An exposed tyrosine on a β-strand of the large ribosomal subunit protein bL25, from Lentisphaerota, marked the site addressed by this 91-residue helical minibinder. All structures were modelled, and every effect on binding reported here came from calculation rather than experiment.

Target sequence: MSKTLSITATKREGFGKGPSRRLRRANLIPIVTYGHGFDTSSMTIKAEDSERAFHHSGIVEIVCDDNDKKTTVLKTVQRHPISNKILHLDFQEVRRDEIVSTMVPIVSVGEPAGTRQGGQLEQVMLEIEVKSLPMDIPEVITADVSALELDETLYVRDLVFPEGVSSDAGEDQAVFNVRAPRVQEEAEPEEAEAEAAEGEEAHAEHHAEKADSE

Starting binder: SRYRRFRRQQRRQYRQYRRQFEYFYERGEADKYLEAAYDRARVLAEGDEEAERILDEYYDRYAEDPSLPEELFRFLMGYEFYLLEQEFRRQ

In silico complex, binder last:
């Protein structure tokens, strides 16, 4: 039996003026559903259900008015940058015979061999986008880290996916590292994962924002 | 710093949005994805009449000439991140 989360939703009065801040004060979250021949639909759900949906890997059955049921998967979560509260959710409507993409958490299994040499396991990728049938969406992707030695990296290509599950994520992307804590670069504060390549497009957009009000 | 962490999160989010947009674009469903992206941005813009006007005008232009889904994608993502940065700076 596949795991299915059921959530009750109410149709929203449409996009626009004044709904979302009042909704959040009433513990309601705006959501949208779309996909595969279905029109985009605007709805609301209880805030507690939005957190349940976020932590669920798999089918979310959205029940709207009069037993109208939509089979969906969570696609996008928007969160407030300070409070981290959920502001908006996207759900993709899916058919049982359709391959879909969804984000699935990665968990480690085992203790890295490099721990004996003072290494510490670091998780670089918390979740991965997988493709599968909705009924085959795994709760998690496990990664056996037991063979990782000091200064070794487990990459996406090293992951083992369940039958029927694949990913288009770049094979060379790091998932786990085993790192020695005595490296001078790691003494930099903030536990910064300074990926210089990641900053370049954001830097251009940040430059455009400087005309604003800094 | 908090700001550097915030910026890193935005860059990660942009890459995710890029992959999602490409997925739906290849399947002929870019318009549906972009409508959801518009709804997300509109939620952030609520109560800011200028932001609402800008979003609505740009989205309506696309509806009249949907030949440029990439342009709308970049606008919506950029504007969503701009609005999120304004929320961040309110603190």
């Amino acid at each position: 039996m596949s795991k299915t989360l059921s959530i009750t939703a109410t149709k929203r009065e449409g996009f626009g003026k004044g709904p979302s801040r009042r909704l959040r004060r009433a513990n309601l979250i705006p959501i949208v559903t779309y996909g595969h021949g279905f029109d985009t639909s605007s709805m609301t759900i209880k805030a507690e259900d939005s957190e349940r949906a976020f932590h669920h890997s798999g089918i979310v059955e959205i029940v709207c008015d009069d037993n109208d049921k939509k089979t969906t998967v969570l696609k996008t979560v928007q969160r407030h940058p300070i409070s981290n509260k959920i502001l908006h959710l996207d759900f993709q409507e899916v058919r049982r015979d359709e391959i879909v993409s969804t984000m699935v958490p990665i968990v480690s299994v085992g203790e890295p061999a490099g721990t004996r040499q003072g290494g510490q396991l670091e998780q670089v990728m918390l979740e991965i986008e997988v493709k599968s049938l909705p009924m085959d969406i795994p709760e998690v992707i496990t990664a056996d880290v037991s063979a990782l030695e000091l200064d070794e990296t487990l990459y996406v290509r090293d992951l083992v996916f369940p039958e029927g599950v694949s990913s288009d994520a770049g094979e060379d992307q790091a998932v786990f590292n085993v790192r020695a804590p005595r490296v001078q670069e790691e003494a930099e504060p903030e536990e910064a994962e300074a990926e210089a390549a990641e900053g370049e497009e954001a830097h251009a957009e940040h430059h455009a924002e400087k005309a604003d009000s800094e | 710093s908090r700001y550097r962490r915030f910026r890193r999160q935005q860059r990660r989010q942009y890459r995710q949005y890029r992959r999602q947009f490409e997925y739906f674009y290849e399947r002929g469903e870019a318009d549906k994805y972009l409508e959801a992206a518009y709804d997300r941005a509109r939620v952030l813009a609520e109560g800011d009449e200028e932001a609402e006007r800008i979003l609505d005008e740009y989205y309506d232009r696309y509806a009249e000439d949907p030949s440029l889904p990439e342009e709308l994608f970049r606008f919506l993502m950029g504007y969503e991140f701009y609005l999120l940065e304004q929320e961040f700076r309110r603190q």

The binder's second helix lay across that tyrosine, Tyr34, and the target's neighbouring Val32 and Phe15. Its first helix met target Lys75 and Thr76, and its fourth reached the target loop from His80 to Ile82. Each mutant was compared with the template, the best design up to that point.

The A36D mutation sharply reduced predicted binding. Binder Ala36, on the second helix, had rested against target Val32 and Tyr34, whereas the aspartate mutant could not be placed reliably. A larger, charged group probably had neither room nor water in that snug spot.

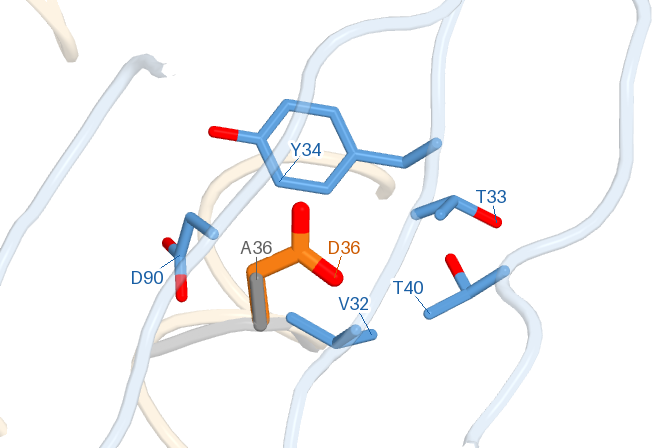
A36D, laid onto the template's pose, near target Val32, Tyr34 and Asp90, with the old side chain gray, the new one orange and target residues blue. The close-ups each come from a single predicted structure, whose polar contacts are dashed; the description keeps to bonds found in a majority of the models.

With R15H, predicted binding was essentially unchanged. Neither arginine nor histidine at this first-helix position held a steady contact with the target, and the binder's pose shifted without evident cost.

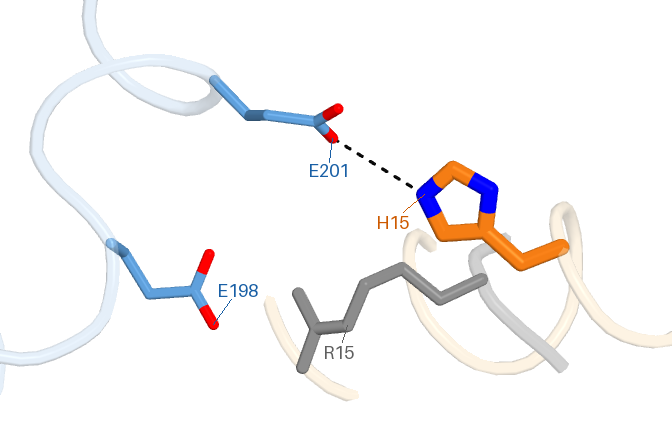
R15H with target Glu198 and Glu201.

A36E left predicted binding greatly reduced, with no dependable model of the complex. Glutamate's extra reach did not rescue an acid here, again suggesting that target Val32 and Tyr34 suited a small, nonpolar partner.

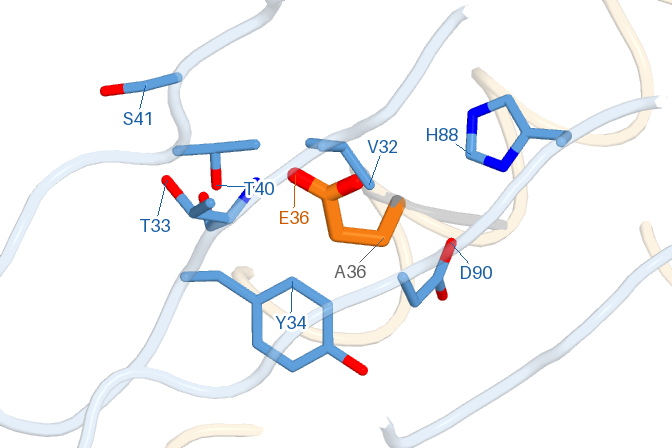
A36E, laid onto the template's pose, near target Val32, Tyr34, His88 and Asp90.

Combining E29N and D39E reduced predicted binding by a wide margin. On the second helix, binder Glu29 had hydrogen-bonded to and leaned on target His36, which the shorter asparagine only grazed. Binder Asp39 had formed a salt bridge with target Arg12 and a hydrogen bond with His88. Glutamate lost both, staying against target Phe15 and bonding to Ser42 instead. Either mutation could have been responsible.

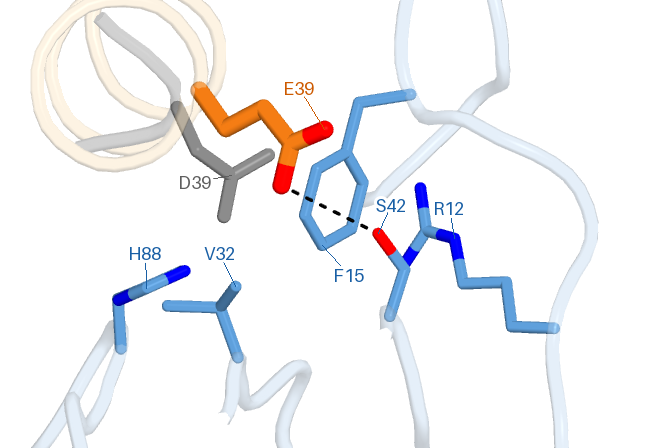
D39E with target Arg12, Phe15, Ser42 and His88.

Predicted binding held level with E29Y. Tyrosine reproduced both the hydrogen bond and the packing against target His36, so a negative charge appeared dispensable. The pose adjusted and binder Lys32 picked up target Tyr34 and the Phe38 backbone, for no net gain.

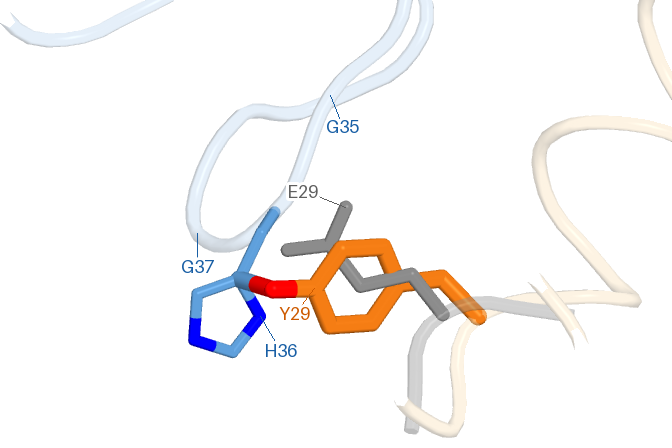
E29Y with target Gly35, His36 and Gly37.

The double mutant Y17F and R19F showed reduced predicted binding. On the first helix, binder Phe17 covered target Thr76 as the tyrosine had, but Phe19 gave up the arginine's salt bridge and merely brushed target Glu129 and Ser101. Binder Gln20 also lost its hydrogen bond to the target's Lys75 backbone. The missing ion pair was a plausible cause, though neither mutation was tried alone.

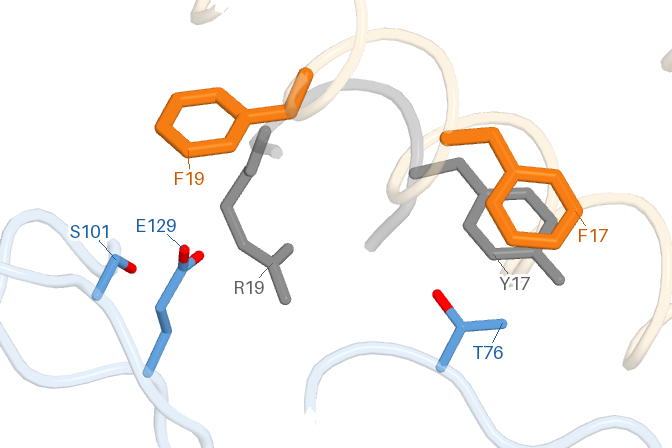
Y17F and R19F with target Thr76, Ser101 and Glu129.

R7L together with E29Q also reduced predicted binding. Binder position 7, on the first helix, had no stable target contact before or after. Gln29 kept the interactions with target His36 and added a hydrogen bond to the Gly37 backbone, while farther away binder Leu84 slipped off target Pro81. These contacts offered no clear explanation.

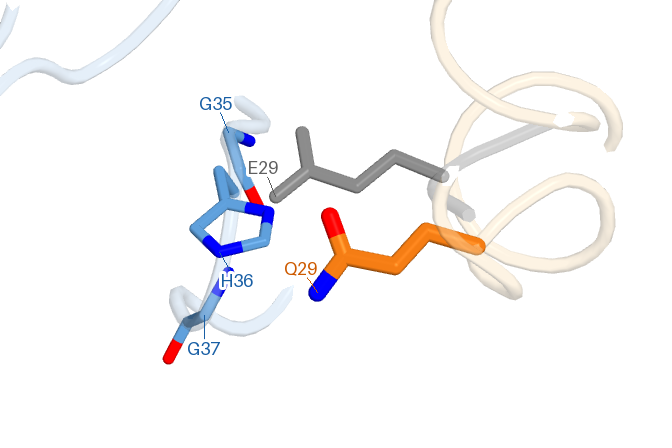
E29Q with target Gly35, His36 and Gly37.

For D39F with R40L, predicted binding was severely reduced and no trustworthy pose emerged. Besides the polar bonds of binder Asp39, this pair removed binder Arg40, which had lain along target Thr76, Gln78 and His88 and formed a salt bridge with Asp90. Leaving that acid unpaired, or crowding the site with a rigid ring, could each have been costly.

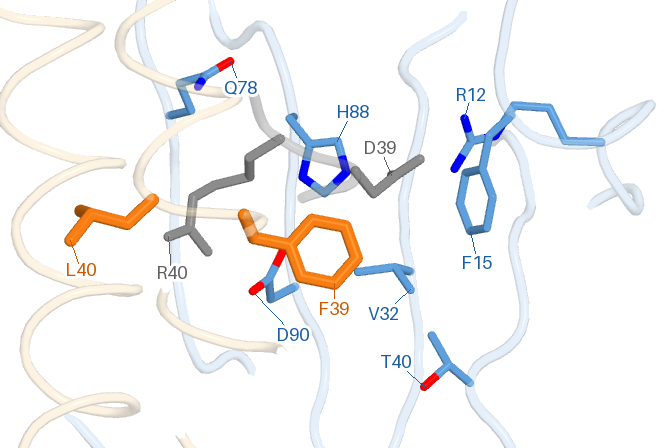
D39F and R40L, laid onto the template's pose, near target Arg12, Phe15, Gln78, His88 and Asp90.

Q91E made no appreciable difference to predicted binding. The binder's C-terminal residue sat against target Ile82 as either amide or acid, probably exposed enough for the charge to stay solvated.

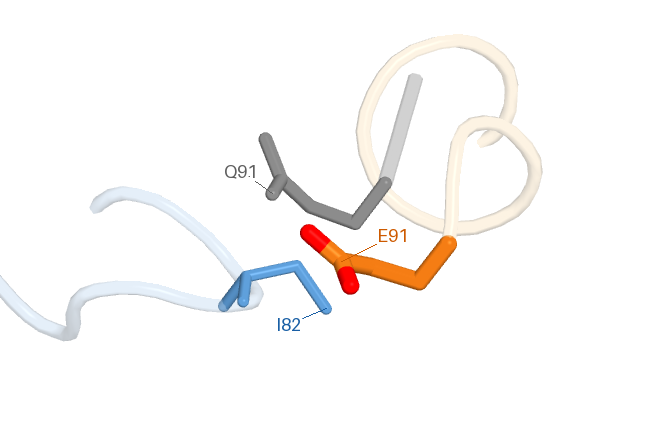
Q91E with target Ile82.

Predicted binding was likewise unchanged by R12K and Q91L. Binder Arg12, on the first helix, had only skimmed target Val124, and lysine found no steady partner. Leu91 let go of target Ile82, suggesting that this terminal contact mattered little, although new contacts elsewhere may have compensated.

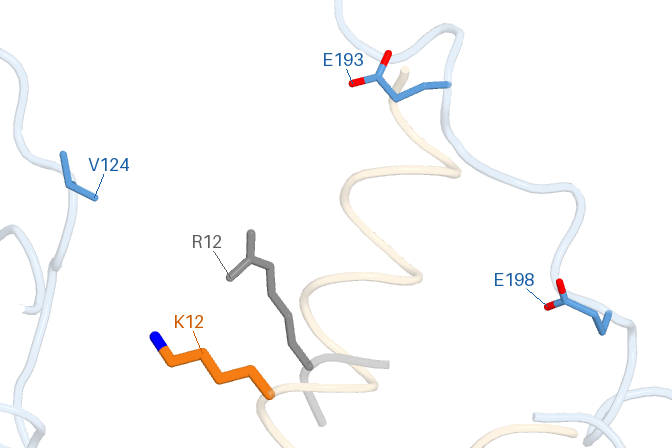
R12K with target Val124, Glu193 and Glu198.

Y79F and E87M, both on the fourth helix, improved predicted binding, and this mutant became the template. Binder residue 79 had no lasting target contact in either form. Binder Glu87 had hydrogen-bonded to target His80 and touched Pro81, whereas methionine packed against both and also reached the target's Leu87. A flexible, nonpolar side chain plausibly suited those rings and that leucine, but the two mutations were never separated. The pose also moved, letting binder Tyr17 bond to target Gln78 and binder Arg27 settle on target His36.

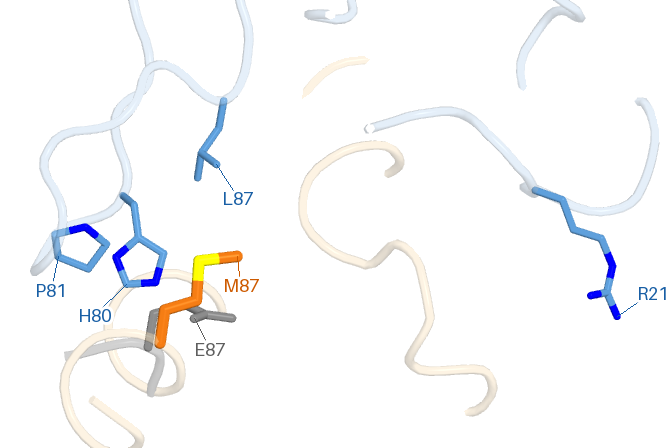
E87M with target Arg21, His80, Pro81 and Leu87.

On this template, E80I with L84H left predicted binding about the same. Both fourth-helix residues had engaged target Gln78, Glu80 by a hydrogen bond and Leu84 by packing. Isoleucine made no steady contact, and histidine only glanced off target Gln78, Arg79 and Pro81. Gains elsewhere, including binder Phe24 against target Gln92, may have offset the losses.

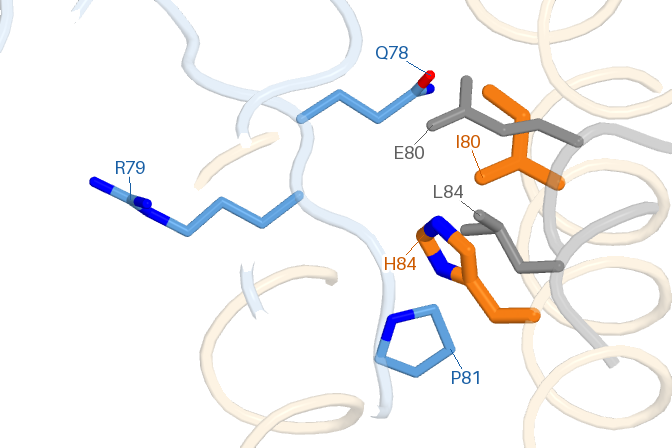
E80I and L84H with target Gln78, Arg79 and Pro81.

The single mutation D39I improved predicted binding and was carried forward in the template. The binder's aspartate had bonded to target Arg12 and His88 while lying against Phe15. Isoleucine abandoned both polar bonds and nestled among target Phe15, Val32 and Ser42. Covering this largely nonpolar patch was apparently worth more than the salt bridge. The earlier pairs containing glutamate or phenylalanine here hinted that a compact, nonpolar shape mattered, though their second mutations clouded the comparison. As the pose shifted, binder Lys32 also gained a salt bridge to the target's own Asp39.

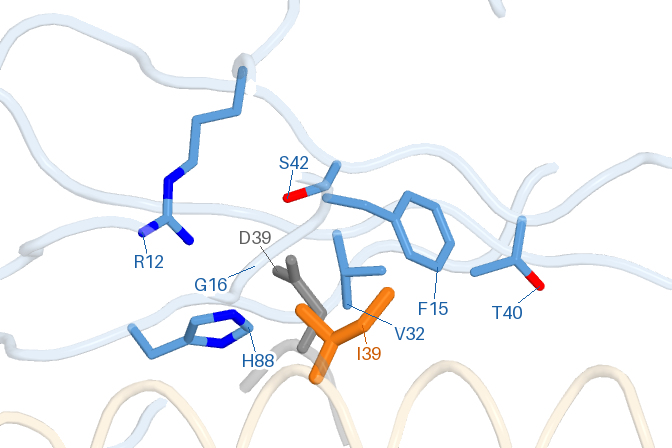
D39I with target Arg12, Phe15, Val32, Ser42 and His88.

R7L on its own had no real effect on predicted binding. Neither side chain engaged the target steadily, and the loss of a few contacts at binder Gln20 and Glu46 was tolerated. This pointed toward E29Q as the cause of the earlier pair's decline, although the template had since changed.

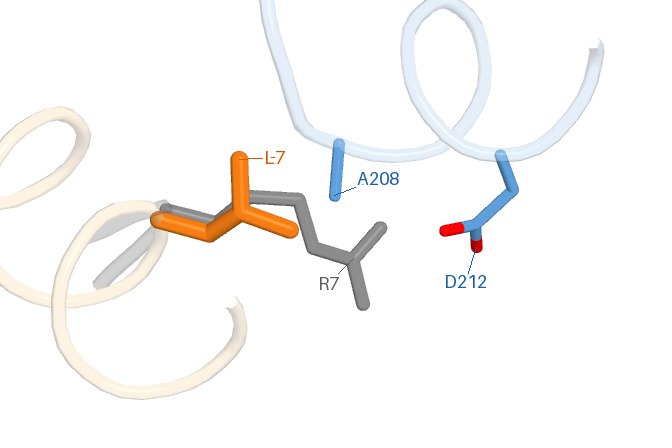
R7L with target Ala208 and Asp212.

Pairing R7L with Q9R again left predicted binding unchanged. Binder Gln9, on the first helix, had stood clear of the target. The longer arginine came just within reach of target Arg79, His80, Pro81 and Asn84, probably too loosely to contribute.

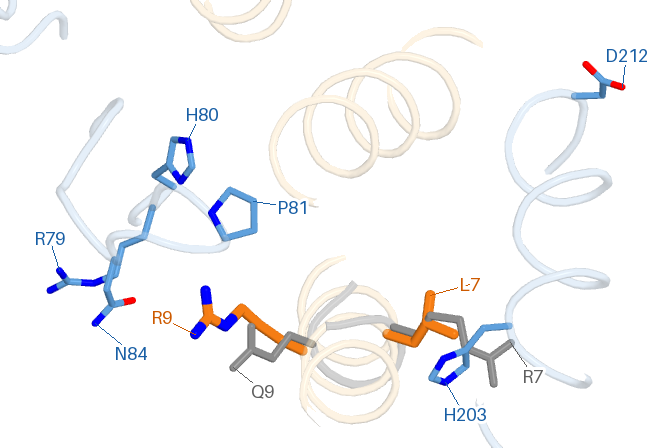
R7L and Q9R with target Arg79, His80, Pro81, Asn84, His203 and Asp212.

The F6L mutant matched the template in predicted binding. Near the start of the binder's first helix, leucine lay on target Pro81 as phenylalanine had, so an aromatic ring seemed unnecessary. Binder Gln20 drifted from target Lys75 without apparent penalty.

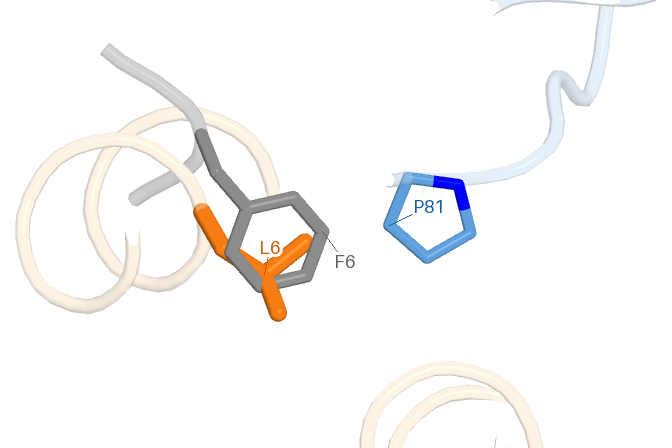
F6L with target Pro81.

Q20R and R61K together left predicted binding much as it was. Binder Arg20 kept the glutamine's packing on target Lys75 and its hydrogen bond to that residue's backbone, and added a bond to target Thr76. It also brought a positive charge close to the lysine, which may have cancelled the gain. Binder position 61, on the third helix, stayed out of the interface.

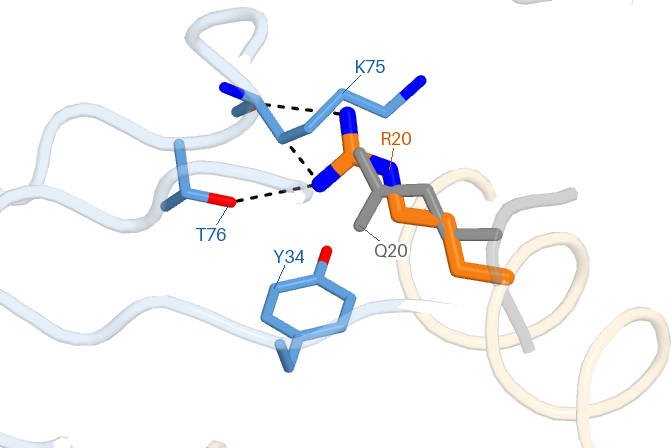
Q20R with target Tyr34, Lys75 and Thr76.

With E29T and L84A, predicted binding was drastically reduced, and the complex could no longer be modelled with confidence. In the template, binder Glu29 had held target His36 and the Gly37 backbone, and binder Leu84 had covered target Gln78. Threonine, like asparagine before it, may have been too short, while alanine would have thinned the fourth helix's packing. Their shares of the loss could not be separated.

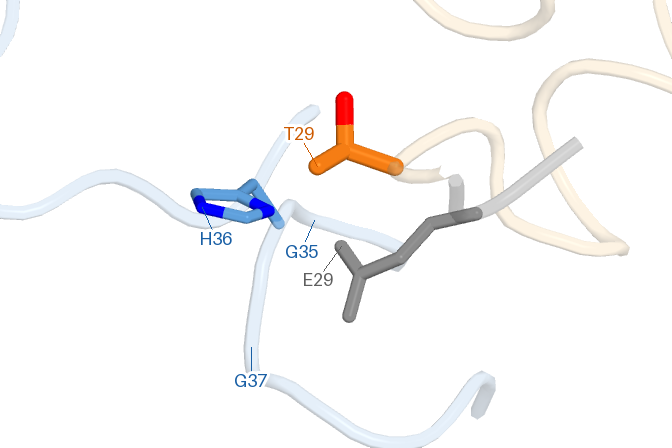
E29T, laid onto the template's pose, near target Gly35, His36 and Gly37.

The best design overall therefore carried D39I, Y79F and E87M, with a confidently modelled interface and improved predicted binding relative to the start.

Final binder: SRYRRFRRQQRRQYRQYRRQFEYFYERGEADKYLEAAYIRARVLAEGDEEAERILDEYYDRYAEDPSLPEELFRFLMGFEFYLLEQMFRRQ

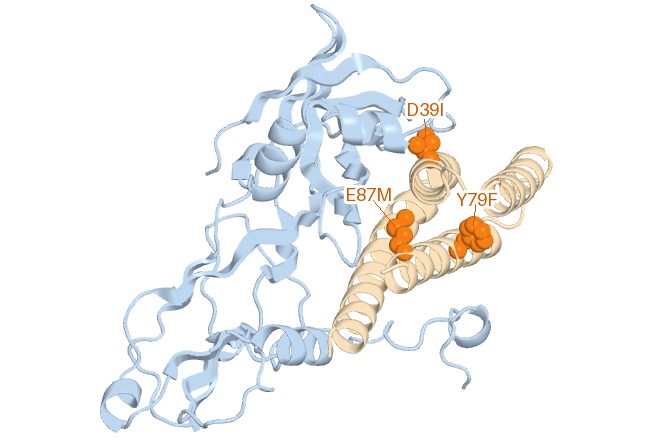
The final complex, with the target pale blue, the binder pale orange and side chains that differ from the start as orange spheres.

For this target, the predictions favored a second helix fitted closely to the surface formed by Phe15, Val32 and Tyr34. That meant a small alanine at binder position 36, where both acids were heavily penalized, and a branched, nonpolar isoleucine at 39. At binder position 29, glutamate or tyrosine served target His36, whereas asparagine, threonine and glutamine appeared only in pairs with reduced predicted binding. On evidence from double mutants alone, the predictions also favored keeping binder Arg40 opposite target Asp90 and binder Arg19 opposite target Glu129, placing methionine at 87 against the target's His80, Pro81 and Leu87, with phenylalanine at 79, and being wary of a very small residue at 84. Mutations at the fringe, including binder positions 6, 9, 12, 15 and 91, offered no predicted gain.